Designing a minibinder for a Xanthobacter DUF982 protein

How can a small helical protein cover a nonpolar surface while accommodating the charges around it? That is the problem posed by this site on a DUF982 domain-containing protein from Xanthobacter, where helices and loops place leucine, phenylalanine and tryptophan alongside arginine and aspartate.

The target sequence is: MARHWQTPLSRQIWLPDGSTLSTLADCGRVLLRRFAAGQGGAELDAAFQALIGAAEACRPEDVAFAERKVRLFFRTRALL

The starting binder, 75 residues long, is: MSDKVEKVIKELVKEYGDDFKYYLYNKVREFKEKGGSEKEALEFLLKIVKMLSEIMEPSEEADKIADLIIEYLKQ

Structure prediction before any mutation:
Amino acid sequence: MARHWQTPLSRQIWLPDGSTLSTLADCGRVLLRRFAAGQGGAELDAAFQALIGAAEACRPEDVAFAERKVRLFFRTRALL
Amino acid sequence: MSDKVEKVIKELVKEYGDDFKYYLYNKVREFKEKGGSEKEALEFLLKIVKMLSEIMEPSEEADKIADLIIEYLKQ
């Protein structure tokens, strides 16, 4: 259970504030905080769903897909 | 959408914000459109709450929501 969310990313995601995301759980935590800040939207929803799918399936390709969706969400928000 | 599912979503929204509500309602609607049952929707919401307990800091509210879902699943 907790082990699936501790699955490491293939590459760390470096955020502009200097923090890093190393696992699926790290990504989930940051995205949940964005929901709490009222920053929902299609990109956030897609990234969150991809993380849940990766944590359930534990396949490398699902993890890579979730990483890509998380990176896309952050790139989109950097344009705000 | 059932009264039980709606109650659970409302409790989650109090804790995690209104935009989370739209994600949850959209997922539950997808289950219904595919012929899914109330039980399947509650099992999804339990998965969400368990994920929250694994990712976030401990929360009395999340524990209460999990207990509510478990009680509903026993009915």

All structures and binding effects described here are computed, not measured. Each mutant is made from the working design, the best binder so far, and compared with it. Edits always refer to binder residues.

1. What does Met51Phe + Met56Leu do in the binder's third helix? Computed binding goes down, and the starting design is kept. Both edits exchange a flexible methionine for a less adaptable nonpolar side chain, but neither design can be placed reliably on the target, so contacts offer no explanation.

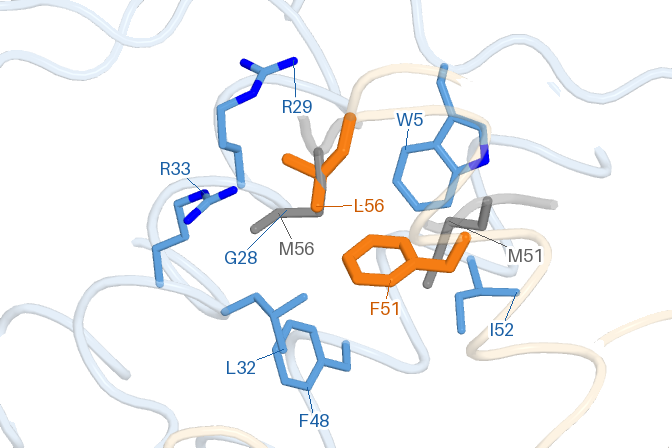
Met51Phe + Met56Leu is shown with old side chains in gray, new ones in orange and target residues, including Trp5, Leu32 and Phe48, in blue. In every panel, a dashed line is a polar contact in that particular model; the text follows the consensus of the predictions, so the two can differ.

2. How does Met51Phe + Leu52Met fare in the same helix? It ranks lower and is set aside. The side chains remain nonpolar and the binder's position remains uncertain, leaving no basis for blaming either edit.

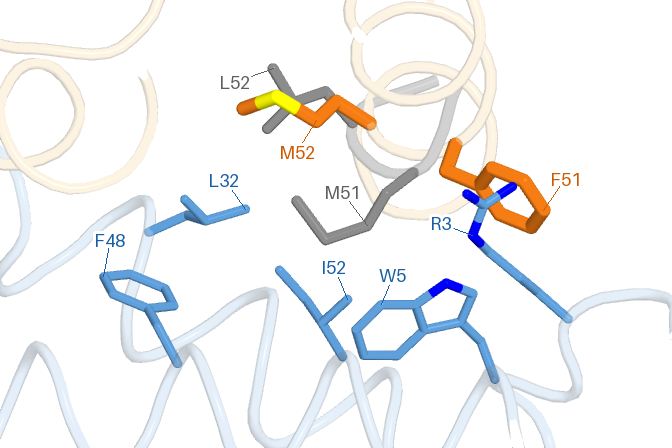
Met51Phe + Leu52Met appears with target Arg3, Trp5, Leu32, Phe48 and Ile52.

3. What happens with Leu52Ile alone? Computed binding goes up, and this mutant becomes the working design. The binder now takes a definite position, with its Ile52 resting against target Leu32. Isoleucine is as large as leucine but branches closer to the backbone, which suggests that shape matters at this nonpolar contact.

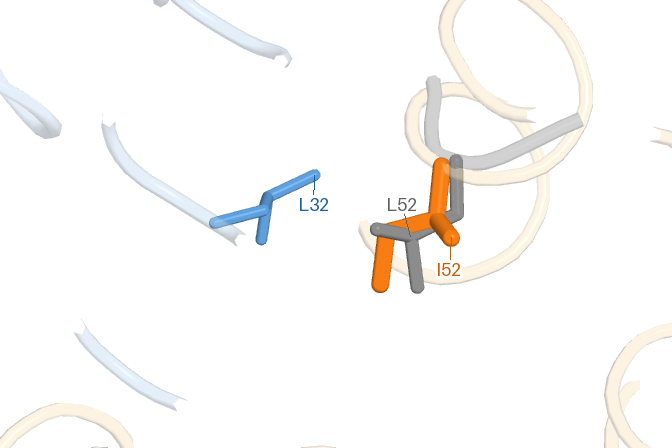
Leu52Ile is shown with target Leu32.

4. What comes of Phe20Asp + Glu54Leu, in a loop and the third helix respectively? The mutant ranks far lower and is dropped. Beforehand, binder Phe20 lies against target Leu32, Phe35 and Phe48, while binder Glu54 touches target Met1 and Ala2 and hydrogen-bonds to the latter's backbone. Afterward, no reliable placement remains. Putting a charge against a nonpolar patch and removing a hydrogen-bonding group could both contribute.

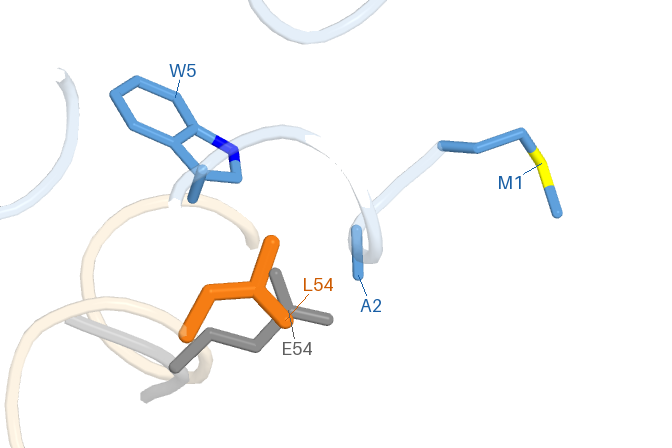
Glu54Leu is shown with target Met1, Ala2 and Trp5.

5. How does the third-helix pair Ile48Met + Met56Leu compare? Computed binding goes up sharply, and both edits carry forward. Binder residue 48, which only grazed target Ile52, now also brushes target Leu32, Phe48 and Gln49. Binder residue 56 keeps target Leu32 and trades Arg29 for Arg33. The whole binder shifts: its Phe20 leaves target Phe35, its Asp19 leaves target Gly40 for a salt bridge with target Arg33, and its Tyr16 gains a backbone hydrogen bond to that arginine. This rearrangement may explain the gain, though neither edit can be credited alone.

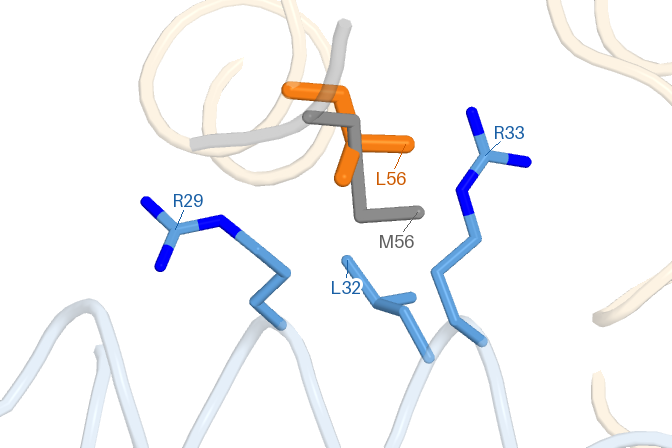
Met56Leu appears with target Arg29, Leu32 and Arg33.

6. What follows from Phe20Gln + Asn26Gly, in the loop and second helix? The pair ranks far lower and is discarded. Binder Gln20 replaces packing against target Leu32 with a hydrogen bond to its backbone and contact with target Ala36. Binder residue 26 loses its light touch on target Gly38 and Gln39. Binder Tyr16 and Asp19 both release target Arg33, a loss the new bond apparently cannot repay.

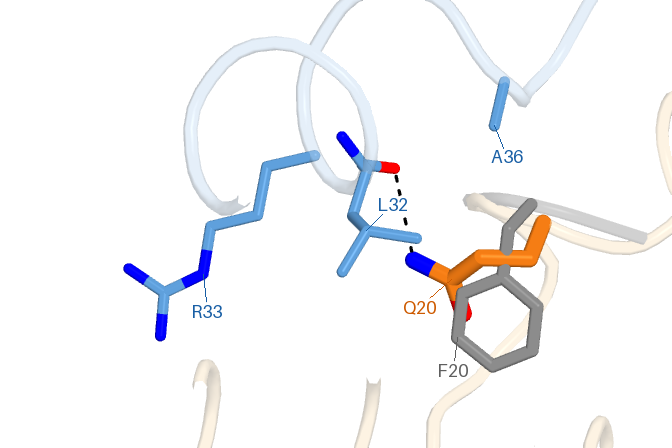
Phe20Gln is shown with target Leu32, Arg33 and Ala36.

7. What is the effect of Asp19Asn in the loop? Computed binding goes down steeply, so aspartate stays. Asparagine preserves the backbone-to-backbone hydrogen bond with target Ala37 but loses the packing and salt bridge with target Arg33. Backbone bonds from binder Tyr16 and Tyr23 to the target also disappear. Because the two side chains are nearly the same size, the result points to the negative charge.

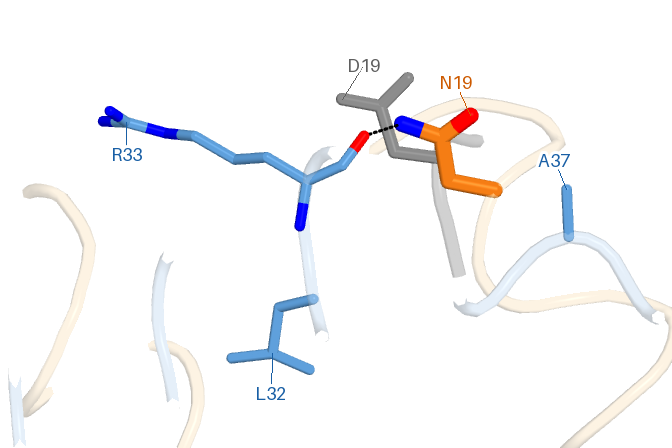
Asp19Asn appears with target Leu32, Arg33 and Ala37.

8. Where does Asp19Glu + Lys50Gln rank? Far lower, and neither edit is kept. Binder Glu19 retains the charge and the backbone bond to target Ala37, yet loses target Arg33. In the third helix, binder Gln50 hydrogen-bonds to target Arg3, which lysine only skimmed. Glutamate's extra length may spoil the loop's fit, although the paired edit leaves that uncertain.

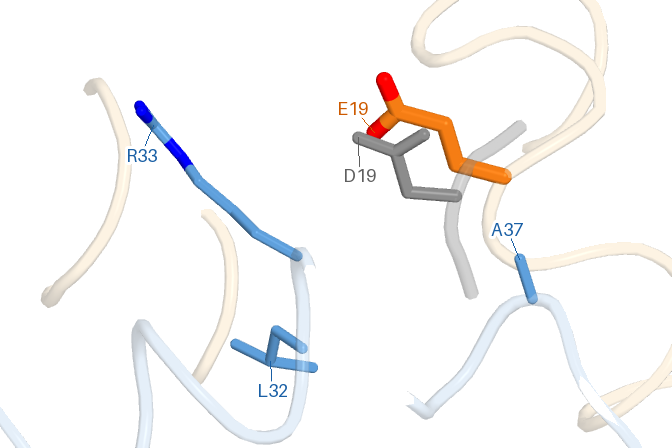
Asp19Glu is shown with target Leu32, Arg33 and Ala37.

9. What does Ile52Tyr do? It sends computed binding far down, and isoleucine is retained. Binder Ile52 sits against target Leu32, whereas the tyrosine mutant has no dependable placement. A large ring with a polar tip probably fits poorly where the compact, branched side chain sits.

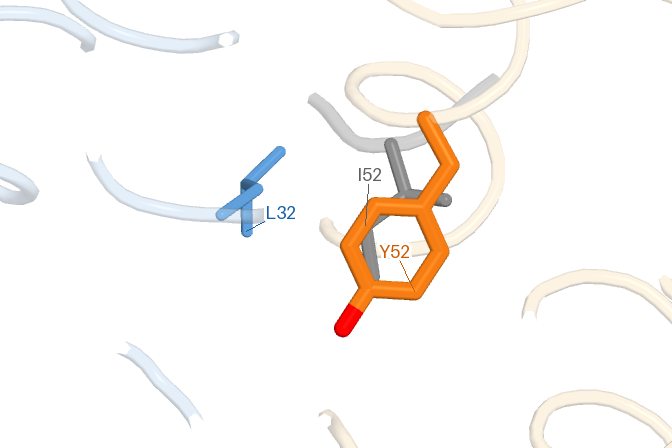
Ile52Tyr appears with target Leu32.

10. How does Tyr23Glu fare in the second helix? It ranks far lower and is rejected. Binder Tyr23 lies against target Ala36, Leu44, Asp45 and Phe48, hydrogen-bonds to Asp45 and shares a backbone bond with Ala36. With glutamate, the binder's position becomes uncertain. Losing the ring while bringing a negative charge toward target Asp45 is a plausible cause.

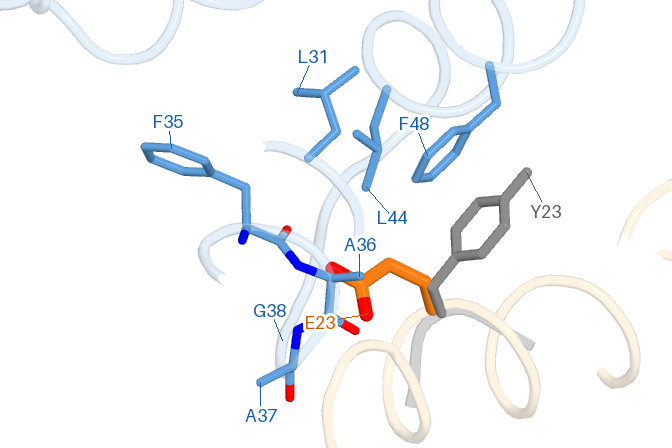
Tyr23Glu is laid onto the earlier design's pose, with target residues including Ala36, Leu44 and Phe48.

11. What about Tyr22Glu + Lys50Arg? Computed binding is about unchanged, and the working design stands. In the second helix, binder Glu22 touches target Ala37 as tyrosine did, suggesting that this contact needs no ring. Binder Arg50 brings a positive charge close to target Arg3, which lysine only grazed. Added packing by binder Met51, Ile55 and Leu56 may offset that repulsion.

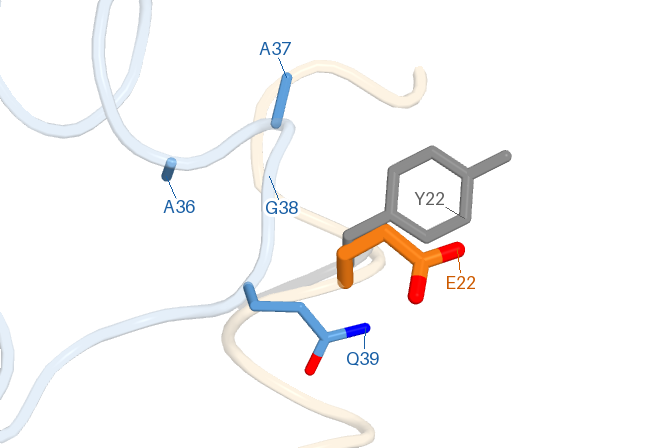
Tyr22Glu is shown with target Ala36, Ala37, Gly38 and Gln39.

12. What results from Phe31Ile + Glu54Asp? The mutant ranks higher and becomes the working design. Binder residue 31, in the second helix, has no lasting target contact in either form. The shorter binder Asp54 keeps the salt bridge to target Arg3 and the hydrogen bond and packing with target Trp5, though it no longer packs against Arg3. Binder Ile55 and Leu56 gain contact with target Ala25 and Arg29 respectively, while binder Glu30 nears the like-charged target Asp45. The same packing gains occur in mutants 8 and 11, so contacts do not clearly explain the improvement.

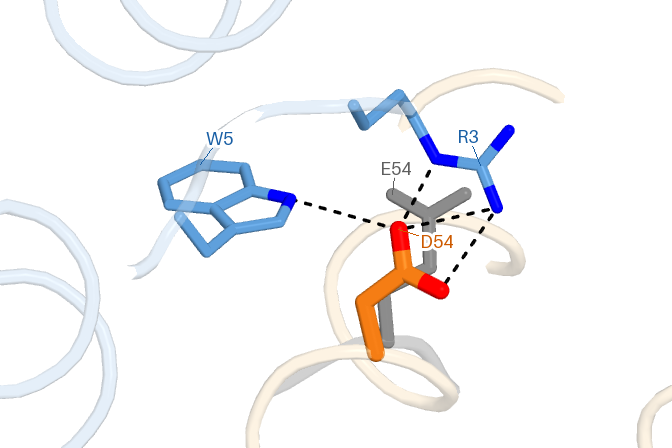
Glu54Asp appears with target Arg3 and Trp5.

13. How does Asp19Leu + Lys50Asp compare? Computed binding goes down heavily, and the pair is dropped. Binder Asp50 could in principle attract target Arg3, which lysine's charge opposes, but no reliable complex emerges to show this. Binder Leu19 cannot form the salt bridge to target Arg33, a likely cost given the other edits at that position.

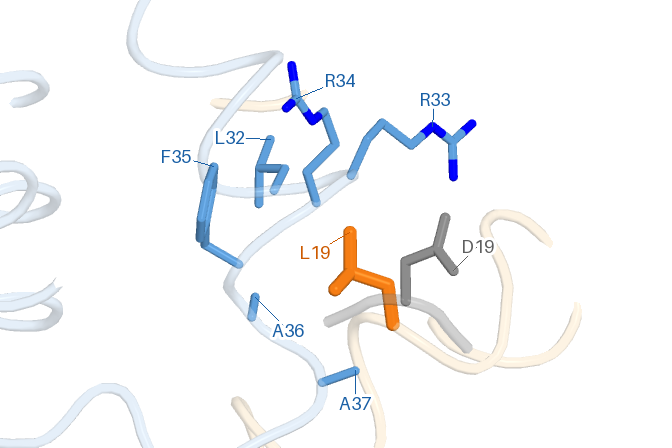
Asp19Leu is laid onto the earlier design's pose, with target Leu32 through Ala37.

14. What happens with Phe20Tyr + Met51Phe? This mutant ranks far lower and is not kept. Binder Tyr20 still meets target Leu32 and adds Ala36. Binder Phe51 keeps methionine's contacts with target Trp5, Gly28, Phe48 and Ile52 and adds Leu32. However, binder Tyr16 and Asp19 lose their hold on target Arg33, so the extra bulk may gain packing at the expense of more valuable polar bonds.

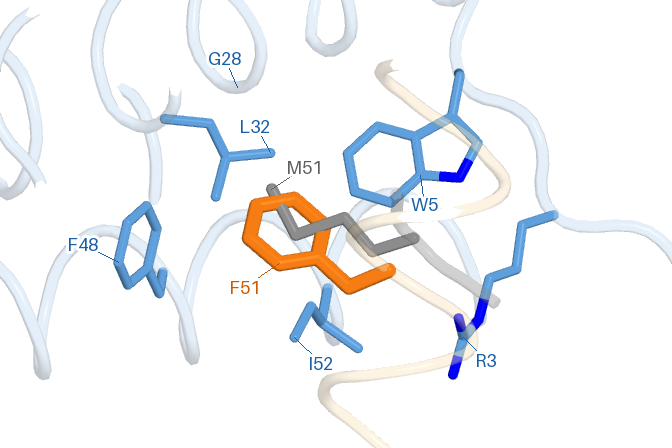
Met51Phe is shown with target residues including Trp5, Gly28, Leu32, Phe48 and Ile52.

15. What does Phe20Met do by itself? Computed binding goes down by a wide margin, and phenylalanine stays. Its ring rests against target Leu32, whereas methionine only brushes target Leu32 and Ala36. Nonpolar character alone seems insufficient here, and the ring's flat, rigid shape probably matters.

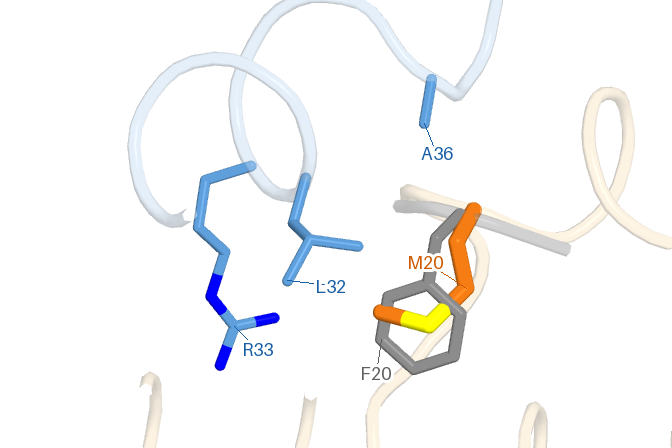
Phe20Met appears with target Leu32, Arg33 and Ala36.

16. Where does Tyr16Thr + Asp19Glu, in the first helix and loop, place? It ranks far lower, leaving the working design in place. Binder residue 16 loses its backbone hydrogen bond to target Arg33 and merely grazes target Leu32. Binder Glu19 touches target Ala37 but lacks aspartate's backbone bond there and its salt bridge to target Arg33. Binder Tyr23 also releases target Ala36. Either edit could be disturbing this network.

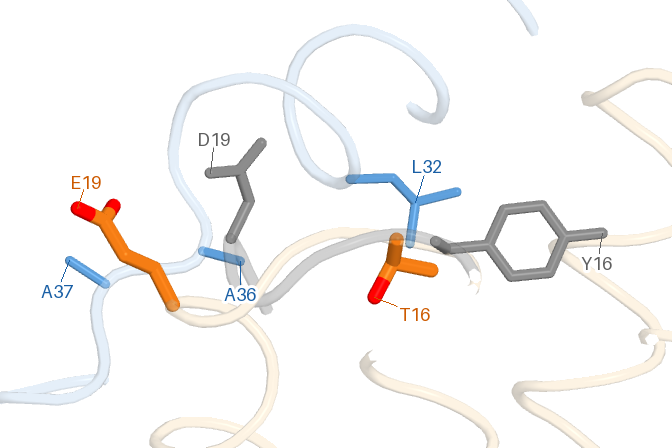
Tyr16Thr + Asp19Glu is shown with the old binder laid onto the new pose, alongside target Leu32, Ala36 and Ala37.

Which design is best overall? Mutant 12, which carries Phe31Ile + Ile48Met + Leu52Ile + Glu54Asp + Met56Leu relative to the start. It ranks far higher than the starting design, and its interface is predicted with confidence.

Its sequence is: MSDKVEKVIKELVKEYGDDFKYYLYNKVREIKEKGGSEKEALEFLLKMVKMISDILEPSEEADKIADLIIEYLKQ

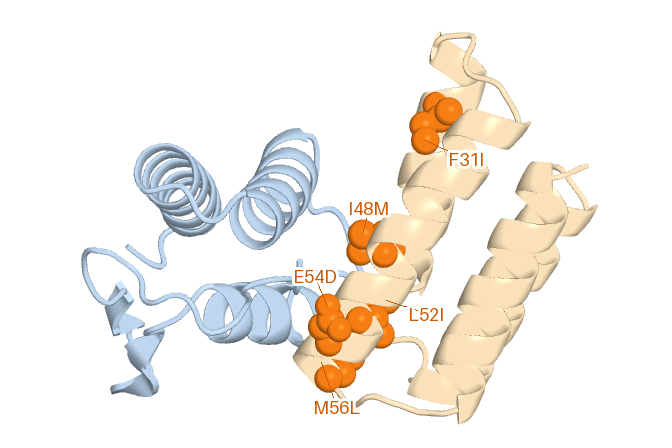
The final complex shows the target in pale blue, the binder in pale orange and side chains that differ from the start as orange spheres.

What does this target want from a binder? Around the binder's loop, the predictions favor a short acid at position 19 to pair with target Arg33, supported by the backbone bond involving binder Tyr16. They favor phenylalanine at binder position 20 against target Leu32, and tyrosine at 23 to cover target Leu44 and Phe48 while hydrogen-bonding to target Asp45. Binder Lys27 also pairs with that aspartate, though no edit tests it.

Along the third helix, the favored design uses nonpolar Met51 and Ile55 against target Trp5 and Gly28, compact Ile52 and Leu56 against target Leu32, and an acid at 54 for target Arg3 and Trp5. Binder position 22 appears more tolerant. The predictions argue against neutralizing or lengthening binder Asp19, replacing its Phe20 even with a similar residue, and putting an acid at 23 or a bulky ring at 52. Every mutant with binder Phe51 also ranks lower, though that edit is never tested alone. Extra contacts elsewhere are not predicted to make up for losing hold of target Arg33.